A Minibinder for DNA-Deoxyinosine Glycosylase

A tryptophan at the end of a helix is the most distinctive residue of this site on DNA-deoxyinosine glycosylase from unclassified Bacillota. Around it lie mostly nonpolar side chains from two helices, bordered by loops that carry charged residues.

The target sequence is: MCDLPPDKSKTSLNHETTSLNPNAPSLNQNTSPLNQNTSPLNQNTSPLNQNAPSLTHPFEPVYDQNSRLLILGSFPSVKSRELGFYYSHPRNRFWRLIADLRGRRLPDSIDEKRRLLLDSGIALWDVCGECEVTASADASIKRVAVNDLAPIFAAAKIEAVFTNGRTAHELYMKHLFSIWGLNAVYLPSTSPANAAMNYDKLKSIWQNELYKLLDSK

The starting binder, 65 residues long, is: MDRDLRRLMREIYTFTFAQLARLLDMFRRRARKQSGKRREYFLAIVEFIEELLAERRRRRRRRGR

Co-folded model of the target and the binder:
Amino acid sequence: MCDLPPDKSKTSLNHETTSLNPNAPSLNQNTSPLNQNTSPLNQNTSPLNQNAPSLTHPFEPVYDQNSRLLILGSFPSVKSRELGFYYSHPRNRFWRLIADLRGRRLPDSIDEKRRLLLDSGIALWDVCGECEVTASADASIKRVAVNDLAPIFAAAKIEAVFTNGRTAHELYMKHLFSIWGLNAVYLPSTSPANAAMNYDKLKSIWQNELYKLLDSK
Amino acid sequence: MDRDLRRLMREIYTFTFAQLARLLDMFRRRARKQSGKRREYFLAIVEFIEELLAERRRRRRRRGR
């Protein structure tokens, strides 16, 4: 199950800084638990029902003023967190898929990956800014604190939100739809754990949903 | 809903004029496409941003005198 791995974003926006905002909410800890640190019981709670450790999203979103669509995963996989960028598991199909949809070669470096996204008008992040998750089980994601999408929406005219995988879609509709009012379009997961989806079928579905917004308007 | 609204207001309170203007345009468009409580929610955000911008303009005029 798996909606794994986003990348890292370091925002390599070309004039990202001029995105007006001072340092757009960068930073891996941008979604500090400030908004959900309200649970006093959590300070000294007995672990009667201890599950996975609470983790904080380690990457900044990738976006700039030219982004027109936003792709959200749920939370980065263990491998992506180890390798330091979104969708870094060697068998994740995300980068090949985006490159193919854009007629570009497969990016190798983090900078090339950011460039591919930004040249394509794609903003990238995940729903969870902090959550409990068991290593390889997206279905185990609990106690979610969502990322704050305001900086992205304030920097770019995002016309559509897409979710990479079912878990991301469910979390978006549960936690973010009420805030932003923009439905998210479900996309089947690019993770290798989505074994039912071969590459050609995956690409066909993604292409059908994204091409309307990837044209050069 | 009230919790979502207060959270959003805290997050955007320090945004620049350009950031607030973009959000204002977006939420105005959302409000026009909605009705009922969802419309009221978006309009509340619009009113908050409008008031924030107006207050910032008043402070700038006082300092400029």

All structures and changes in binding described here are computed from modelled interfaces, and none is measured.

The tryptophan, Trp180, meets all three binder helices: Leu8 from the first, Met26 and Phe27 from the second, and Phe42 from the third. In a binder loop, Phe15 covers the target's Ala150, Pro151 and Ala154. Each mutant is compared with the parent sequence, meaning the best design up to that point.

The first mutant combines Leu8Phe, Arg22Tyr and Phe42Trp, and is predicted to be strongly deleterious. In the parent, Leu8 and Phe42 lie against the target's Trp180, while Arg22 hydrogen-bonds to the backbone of its Ala154. The mutant cannot be placed reliably on the target, so its contacts are unknown. Larger rings may crowd the tryptophan, but no single swap can be blamed.

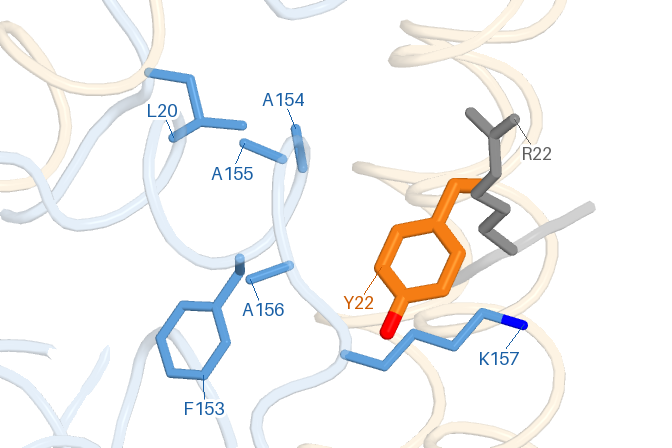
Arg22Tyr is shown near target residues Ala154, Ala155 and Lys157, with the old side chain gray, the new one orange and the target's residues blue. Here and below, any dashes link polar atoms that lie close in one sampled model; a bond that most other predictions lack is treated as absent in the text.

Arg3Tyr, Phe15Tyr and Tyr41Ala together are expected to reduce affinity sharply. Arg3 has no lasting contact to lose, but Tyr41, on the third helix, touches the target's Ile179 and hydrogen-bonds to its backbone. Alanine cannot make that bond, and tyrosine at position 15 would bring a hydroxyl to a nonpolar patch. Either could matter, though the model settles on no clear arrangement.

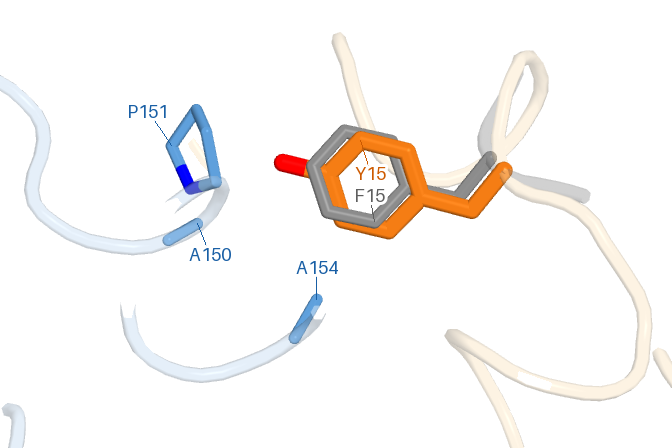
Phe15Tyr is shown with the target's Ala150, Pro151 and Ala154.

With the single swap Ile45Arg, predicted binding is greatly reduced. Neither side chain at this third-helix position keeps hold of the target, and although the binder shifts, the contacts do not explain the loss.

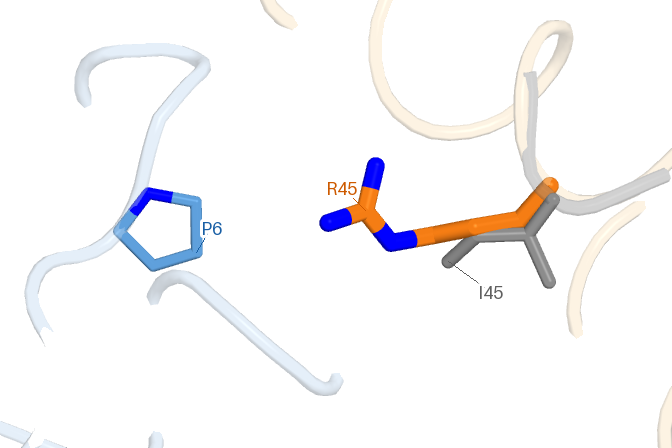
Ile45Arg is shown with the target's Pro6.

Arg7Ile, on the first helix, is expected to hurt. Arginine only grazes the target's Val146, and isoleucine finds no regular partner as the binder moves. So faint a contact offers little explanation.

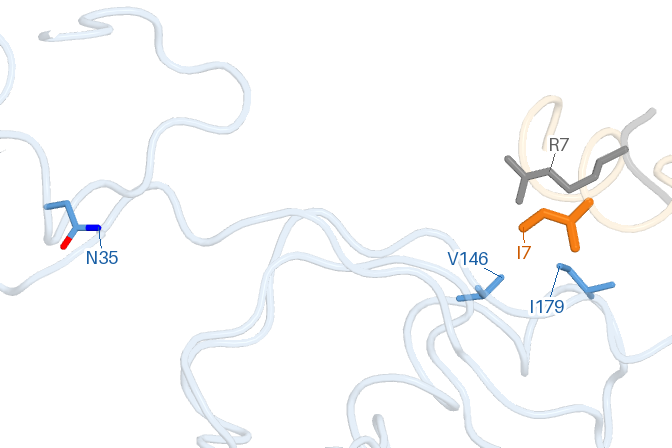
Arg7Ile appears with target residues Asn35, Val146 and Ile179.

A mutant carrying Arg3Glu, Leu8Trp and Phe15Met is predicted to diminish binding substantially. Position 3 stays out of contact, Met15 covers the same patch as phenylalanine, and Trp8 reaches beyond the target's Trp180 to Asp148, Ala150 and Ile179. However, the binder moves, its Asp4 and Tyr41 lose their hydrogen bonds to the target's Ser178 and Ile179, and its Arg29 approaches the target's likewise positive Lys157. Wider contact at one position apparently fails to repay these costs.

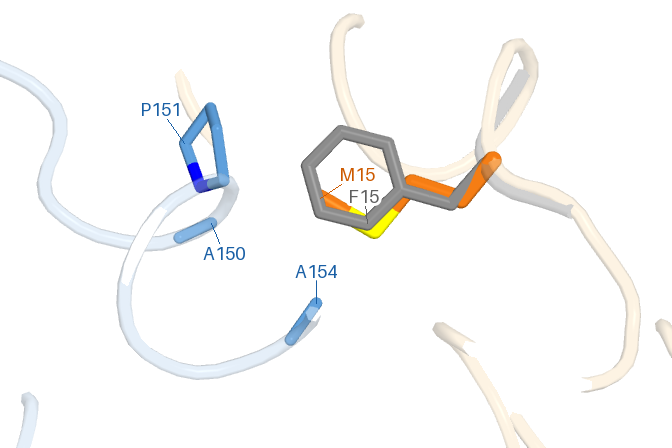
Phe15Met is drawn beside the target's Ala150, Pro151 and Ala154.

The combination of Asp4Asn, Phe15Asn and Met26Gln is expected to hurt badly. In the parent, Asp4 bonds to the target's Ser178, and Met26 rests on its Phe153 and Trp180. No dependable complex emerges for the mutant. Amides are costly to bury without hydrogen-bond partners, which may make them poor replacements at nonpolar positions 15 and 26.

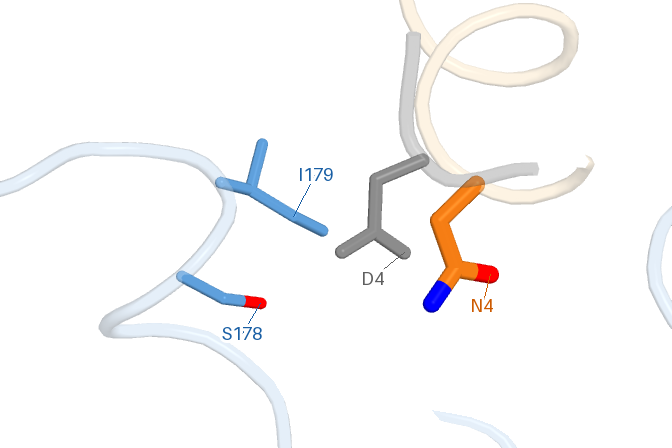
Asp4Asn is shown with the target's Ser178 and Ile179.

For Asp4Glu, Phe15Val and Gln19Leu, predicted binding is greatly reduced. The swaps lengthen the side chain that bonds to the target's Ser178, shrink the one covering its Pro151, and remove an amide beside its Ala154. Valine may be too short to span the patch, but the mutant's placement is too uncertain to tell.

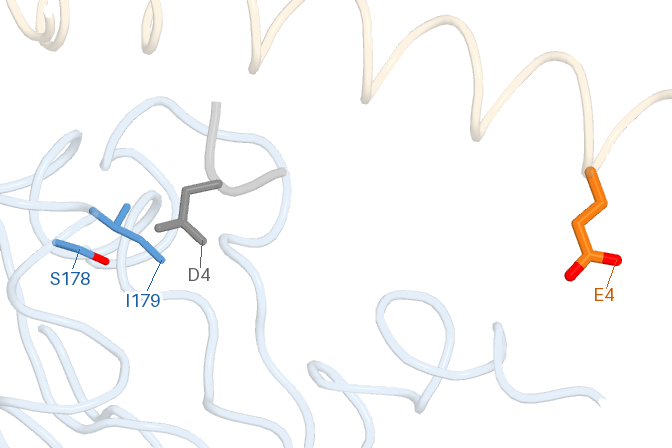
Asp4Glu is shown with the target's Ser178 and Ile179.

Phe42Leu alone is predicted to be strongly deleterious. The parent's ring lies on the target's Trp180 and Gly181, and without it the model finds no convincing fit. Since leucine is also hydrophobic, the particular size and flatness of the ring probably matter, as glycine leaves its backbone open to close packing.

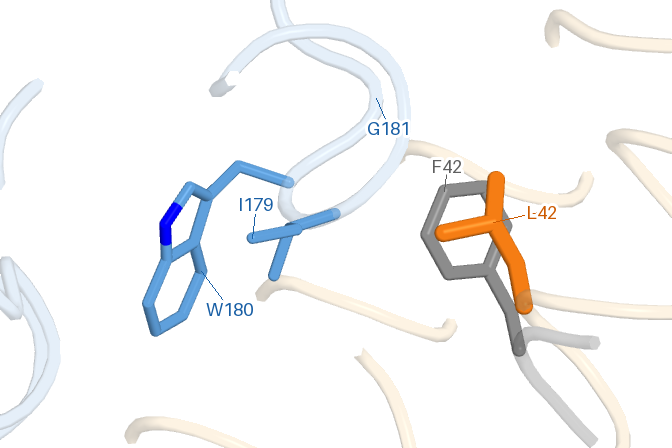
Phe42Leu appears beside target residues Ile179, Trp180 and Gly181.

Asp4Gly, Phe15Leu and Arg22Asn are together expected to reduce affinity. Asn22 preserves the bond to the target's Ala154 backbone and adds one to Lys157. Gly4, however, gives up the bond to Ser178, and Leu15 retains only Ala154 of the target patch. These losses seem to outweigh the gain.

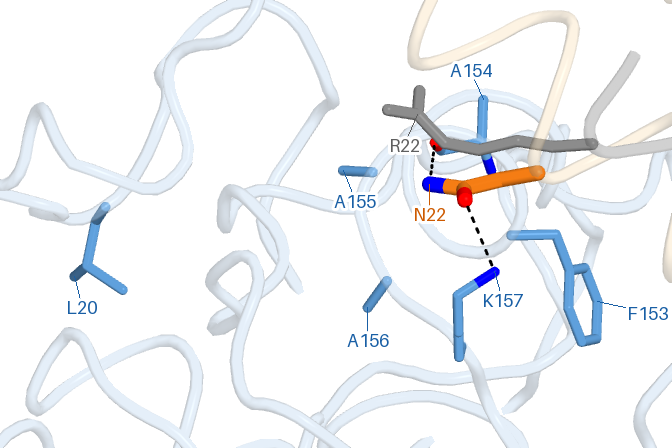
Arg22Asn is drawn with the target's Ala154, Ala155 and Lys157.

Met26Phe, on the second helix, is predicted to be beneficial. The binder shifts, yet the side chain keeps the same target partners, Phe153 and Trp180. A rigid ring plausibly fits these aromatic residues better than flexible methionine does. This mutant becomes the parent sequence.

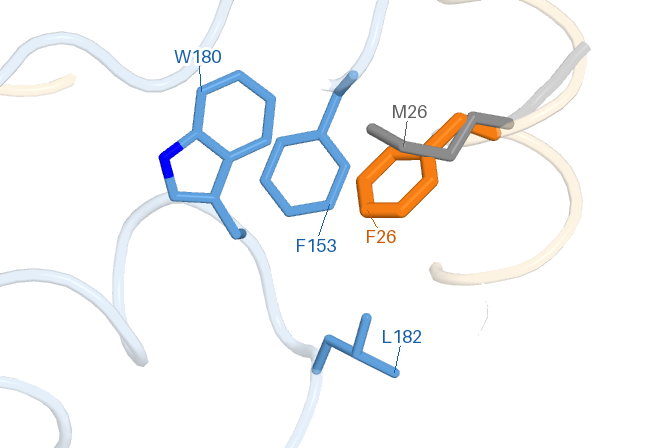
Met26Phe is shown with the target's Phe153, Trp180 and Leu182.

Adding Glu11Gln, Tyr41Phe and Ile45Arg is predicted to boost binding. Gln11 still touches the target's Asp148 but no longer sets a negative charge beside it. Phe41 gives up tyrosine's hydrogen bond and lies against the target's Ser178, Trp180 and Gly181, while Arg45 bonds to the backbone of Ser178 and Ile179. As the binder resettles, its Arg7 and Leu8 gain contact with Ile179, and its Phe42 leaves Trp180.

Arginine suits the end of a helix, where backbone carbonyls are free to accept hydrogen bonds. Yet Ile45Arg alone is predicted to be very deleterious in the starting binder, so its value seems to depend on its neighbors, perhaps on Tyr41 vacating the backbone. The credit cannot be divided, and all three swaps enter the parent sequence.

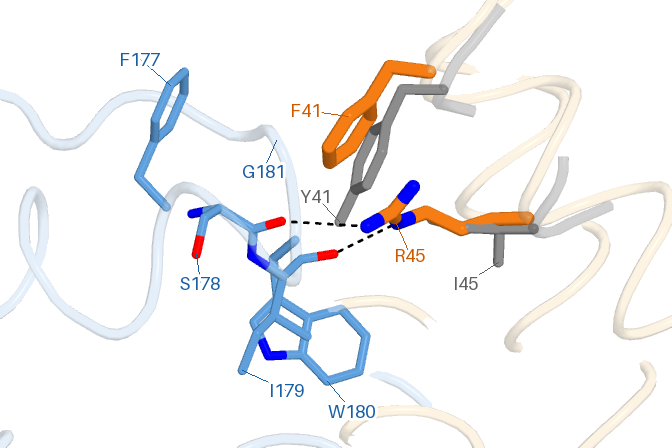
Tyr41Phe and Ile45Arg are shown along the target segment from Phe177 to Gly181.

Leu23Met is expected to hurt. Both side chains reach from the second helix to the target's Phe153, Ala154 and Trp180, so the contacts give no clear reason. Branched leucine may simply fit more snugly.

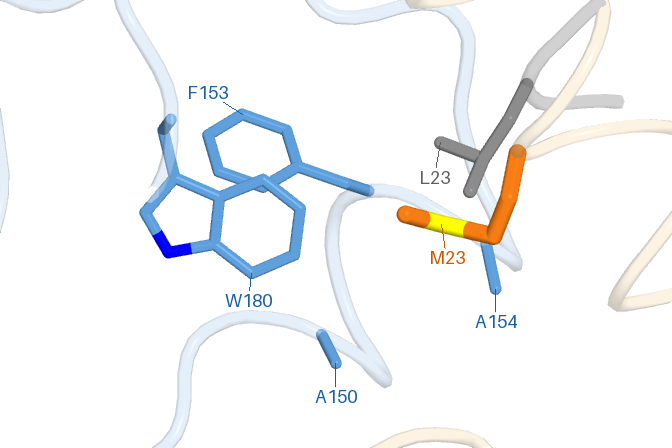
Leu23Met appears with target residues Ala150, Phe153, Ala154 and Trp180.

With Gln11Ala, Leu23Gln and Arg30Asn, predicted binding is reduced. In the current parent, Arg30 forms a salt bridge with the target's Glu159, bonds to the Ile158 backbone and rests on Leu182, whereas the shorter asparagine merely brushes Leu182. Ala11 scarcely reaches the target's Asp148, and Gln23 keeps only Trp180. The binder's Arg29 also loses its salt bridge to Glu159, so several losses may contribute.

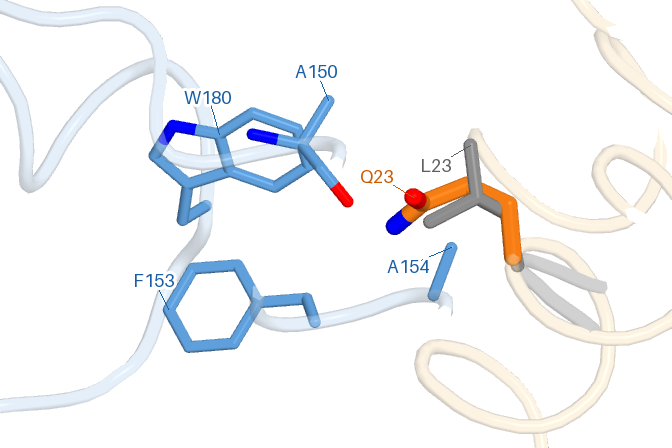
Leu23Gln is drawn with the target's Ala150, Phe153, Ala154 and Trp180.

Phe27Leu is predicted to diminish binding severely. Phenylalanine presses against the target's Trp180, while leucine makes no sustained contact and the binder shifts. This isolated swap suggests that the position needs the reach of an aromatic ring.

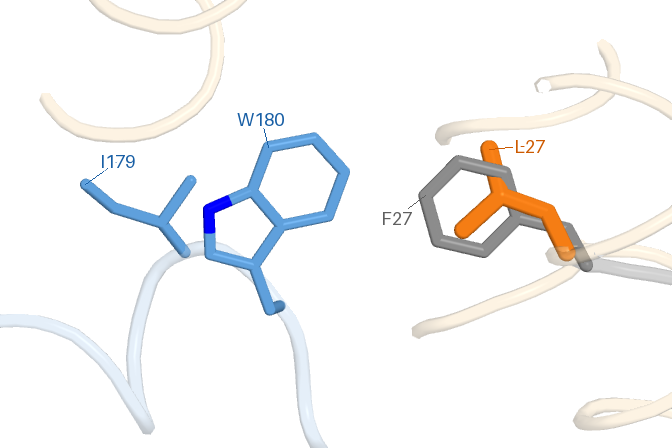
Phe27Leu is shown beside the target's Ile179 and Trp180.

The mutant with Ile12Ala, Arg22Phe and Leu23Val is expected to reduce affinity greatly. Ala12 loses a faint contact with the target's Ala150, Phe22 trades a backbone hydrogen bond for packing from Ala154 to Lys157, and Val23 falls short of Phe153 and Trp180. The binder's Leu8, Phe15 and Arg30 lose contacts too, suggesting a disturbance across the interface.

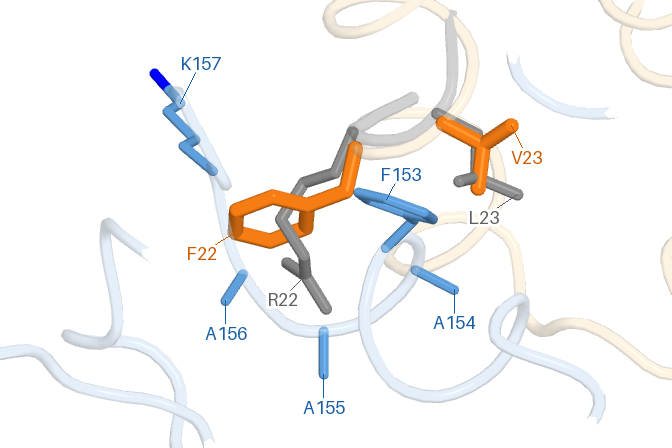
Arg22Phe and Leu23Val appear along the target segment from Phe153 to Lys157.

Arg7Tyr, Phe15Leu and Arg30Tyr together are predicted to be deleterious. Tyr7 stays against the target's Ile179. Tyr30 preserves the contacts with the target's Ile158 and Leu182 but has no charge to pair with Glu159, and Leu15 only skims Ala150. The missing salt bridge and the uncovered nonpolar patch are both plausible causes.

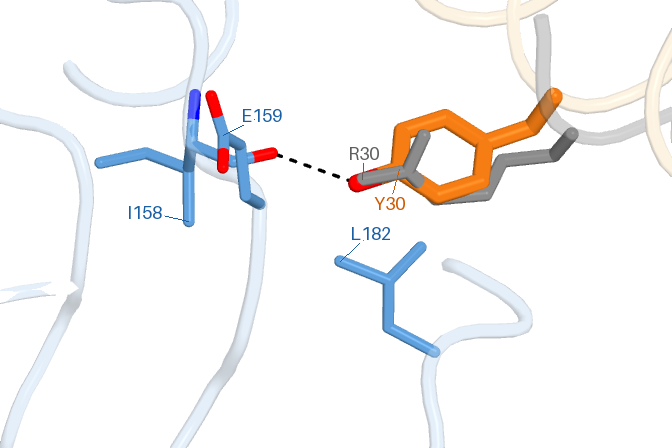
Arg30Tyr is shown with the target's Ile158, Glu159 and Leu182.

Arg22Phe by itself is predicted to be roughly neutral. The ring again spreads from the target's Ala154 to Lys157, perhaps offsetting the loss of both the backbone bond and the salt bridge from binder Arg30 to target Glu159. The large predicted loss in the earlier Arg22Phe mutant therefore probably involves Leu23Val or Ile12Ala. The parent sequence keeps Arg22.

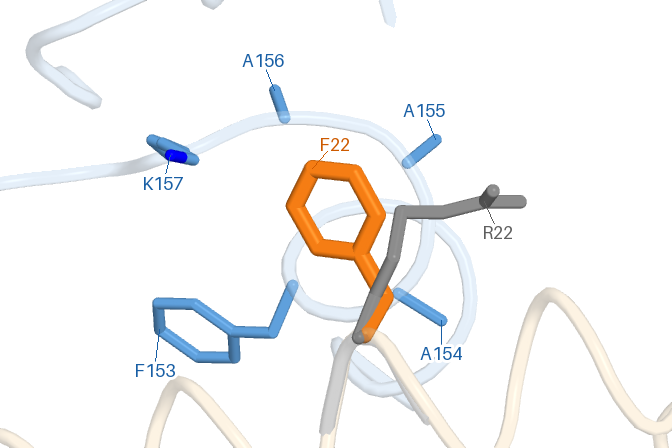
Arg22Phe is drawn along the target segment from Phe153 to Lys157.

The best design overall carries Glu11Gln, Met26Phe, Tyr41Phe and Ile45Arg. Its predicted binding is greatly improved over that of the starting binder, and its interface is modelled with confidence.

Its sequence is: MDRDLRRLMRQIYTFTFAQLARLLDFFRRRARKQSGKRREFFLARVEFIEELLAERRRRRRRRGR

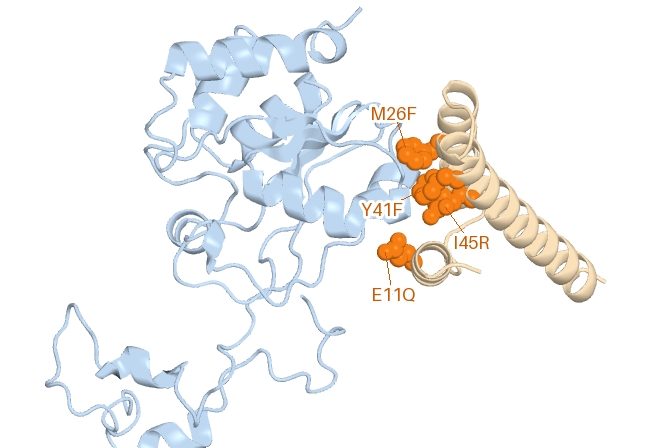
The whole final complex is shown with the target pale blue, the binder pale orange and the side chains that differ from the start as orange spheres.

For this target, the predictions favor a closely fitted nonpolar core around Phe153, Trp180 and Gly181. The binder supplies it with phenylalanines at positions 26, 27, 41 and 42 and leucines at 8 and 23, and single swaps give the clearest support for Leu23, Phe26, Phe27 and Phe42. Phenylalanine also appears preferable at position 15, over the target's alanine and proline patch, although it is never replaced alone.

At the rim, the favored design sets neutral Gln11 beside the target's Asp148, pairs Arg29 and Arg30 with its Glu159, and offers Asp4 to its Ser178. Binder Arg45 bonds to the target backbone in the company of Phe41, while position 22 tolerates either arginine or phenylalanine. The predictions argue against shrinking the core rings and, less directly, against polar side chains in the core, extra bulk at position 8 and like charges facing each other across the interface.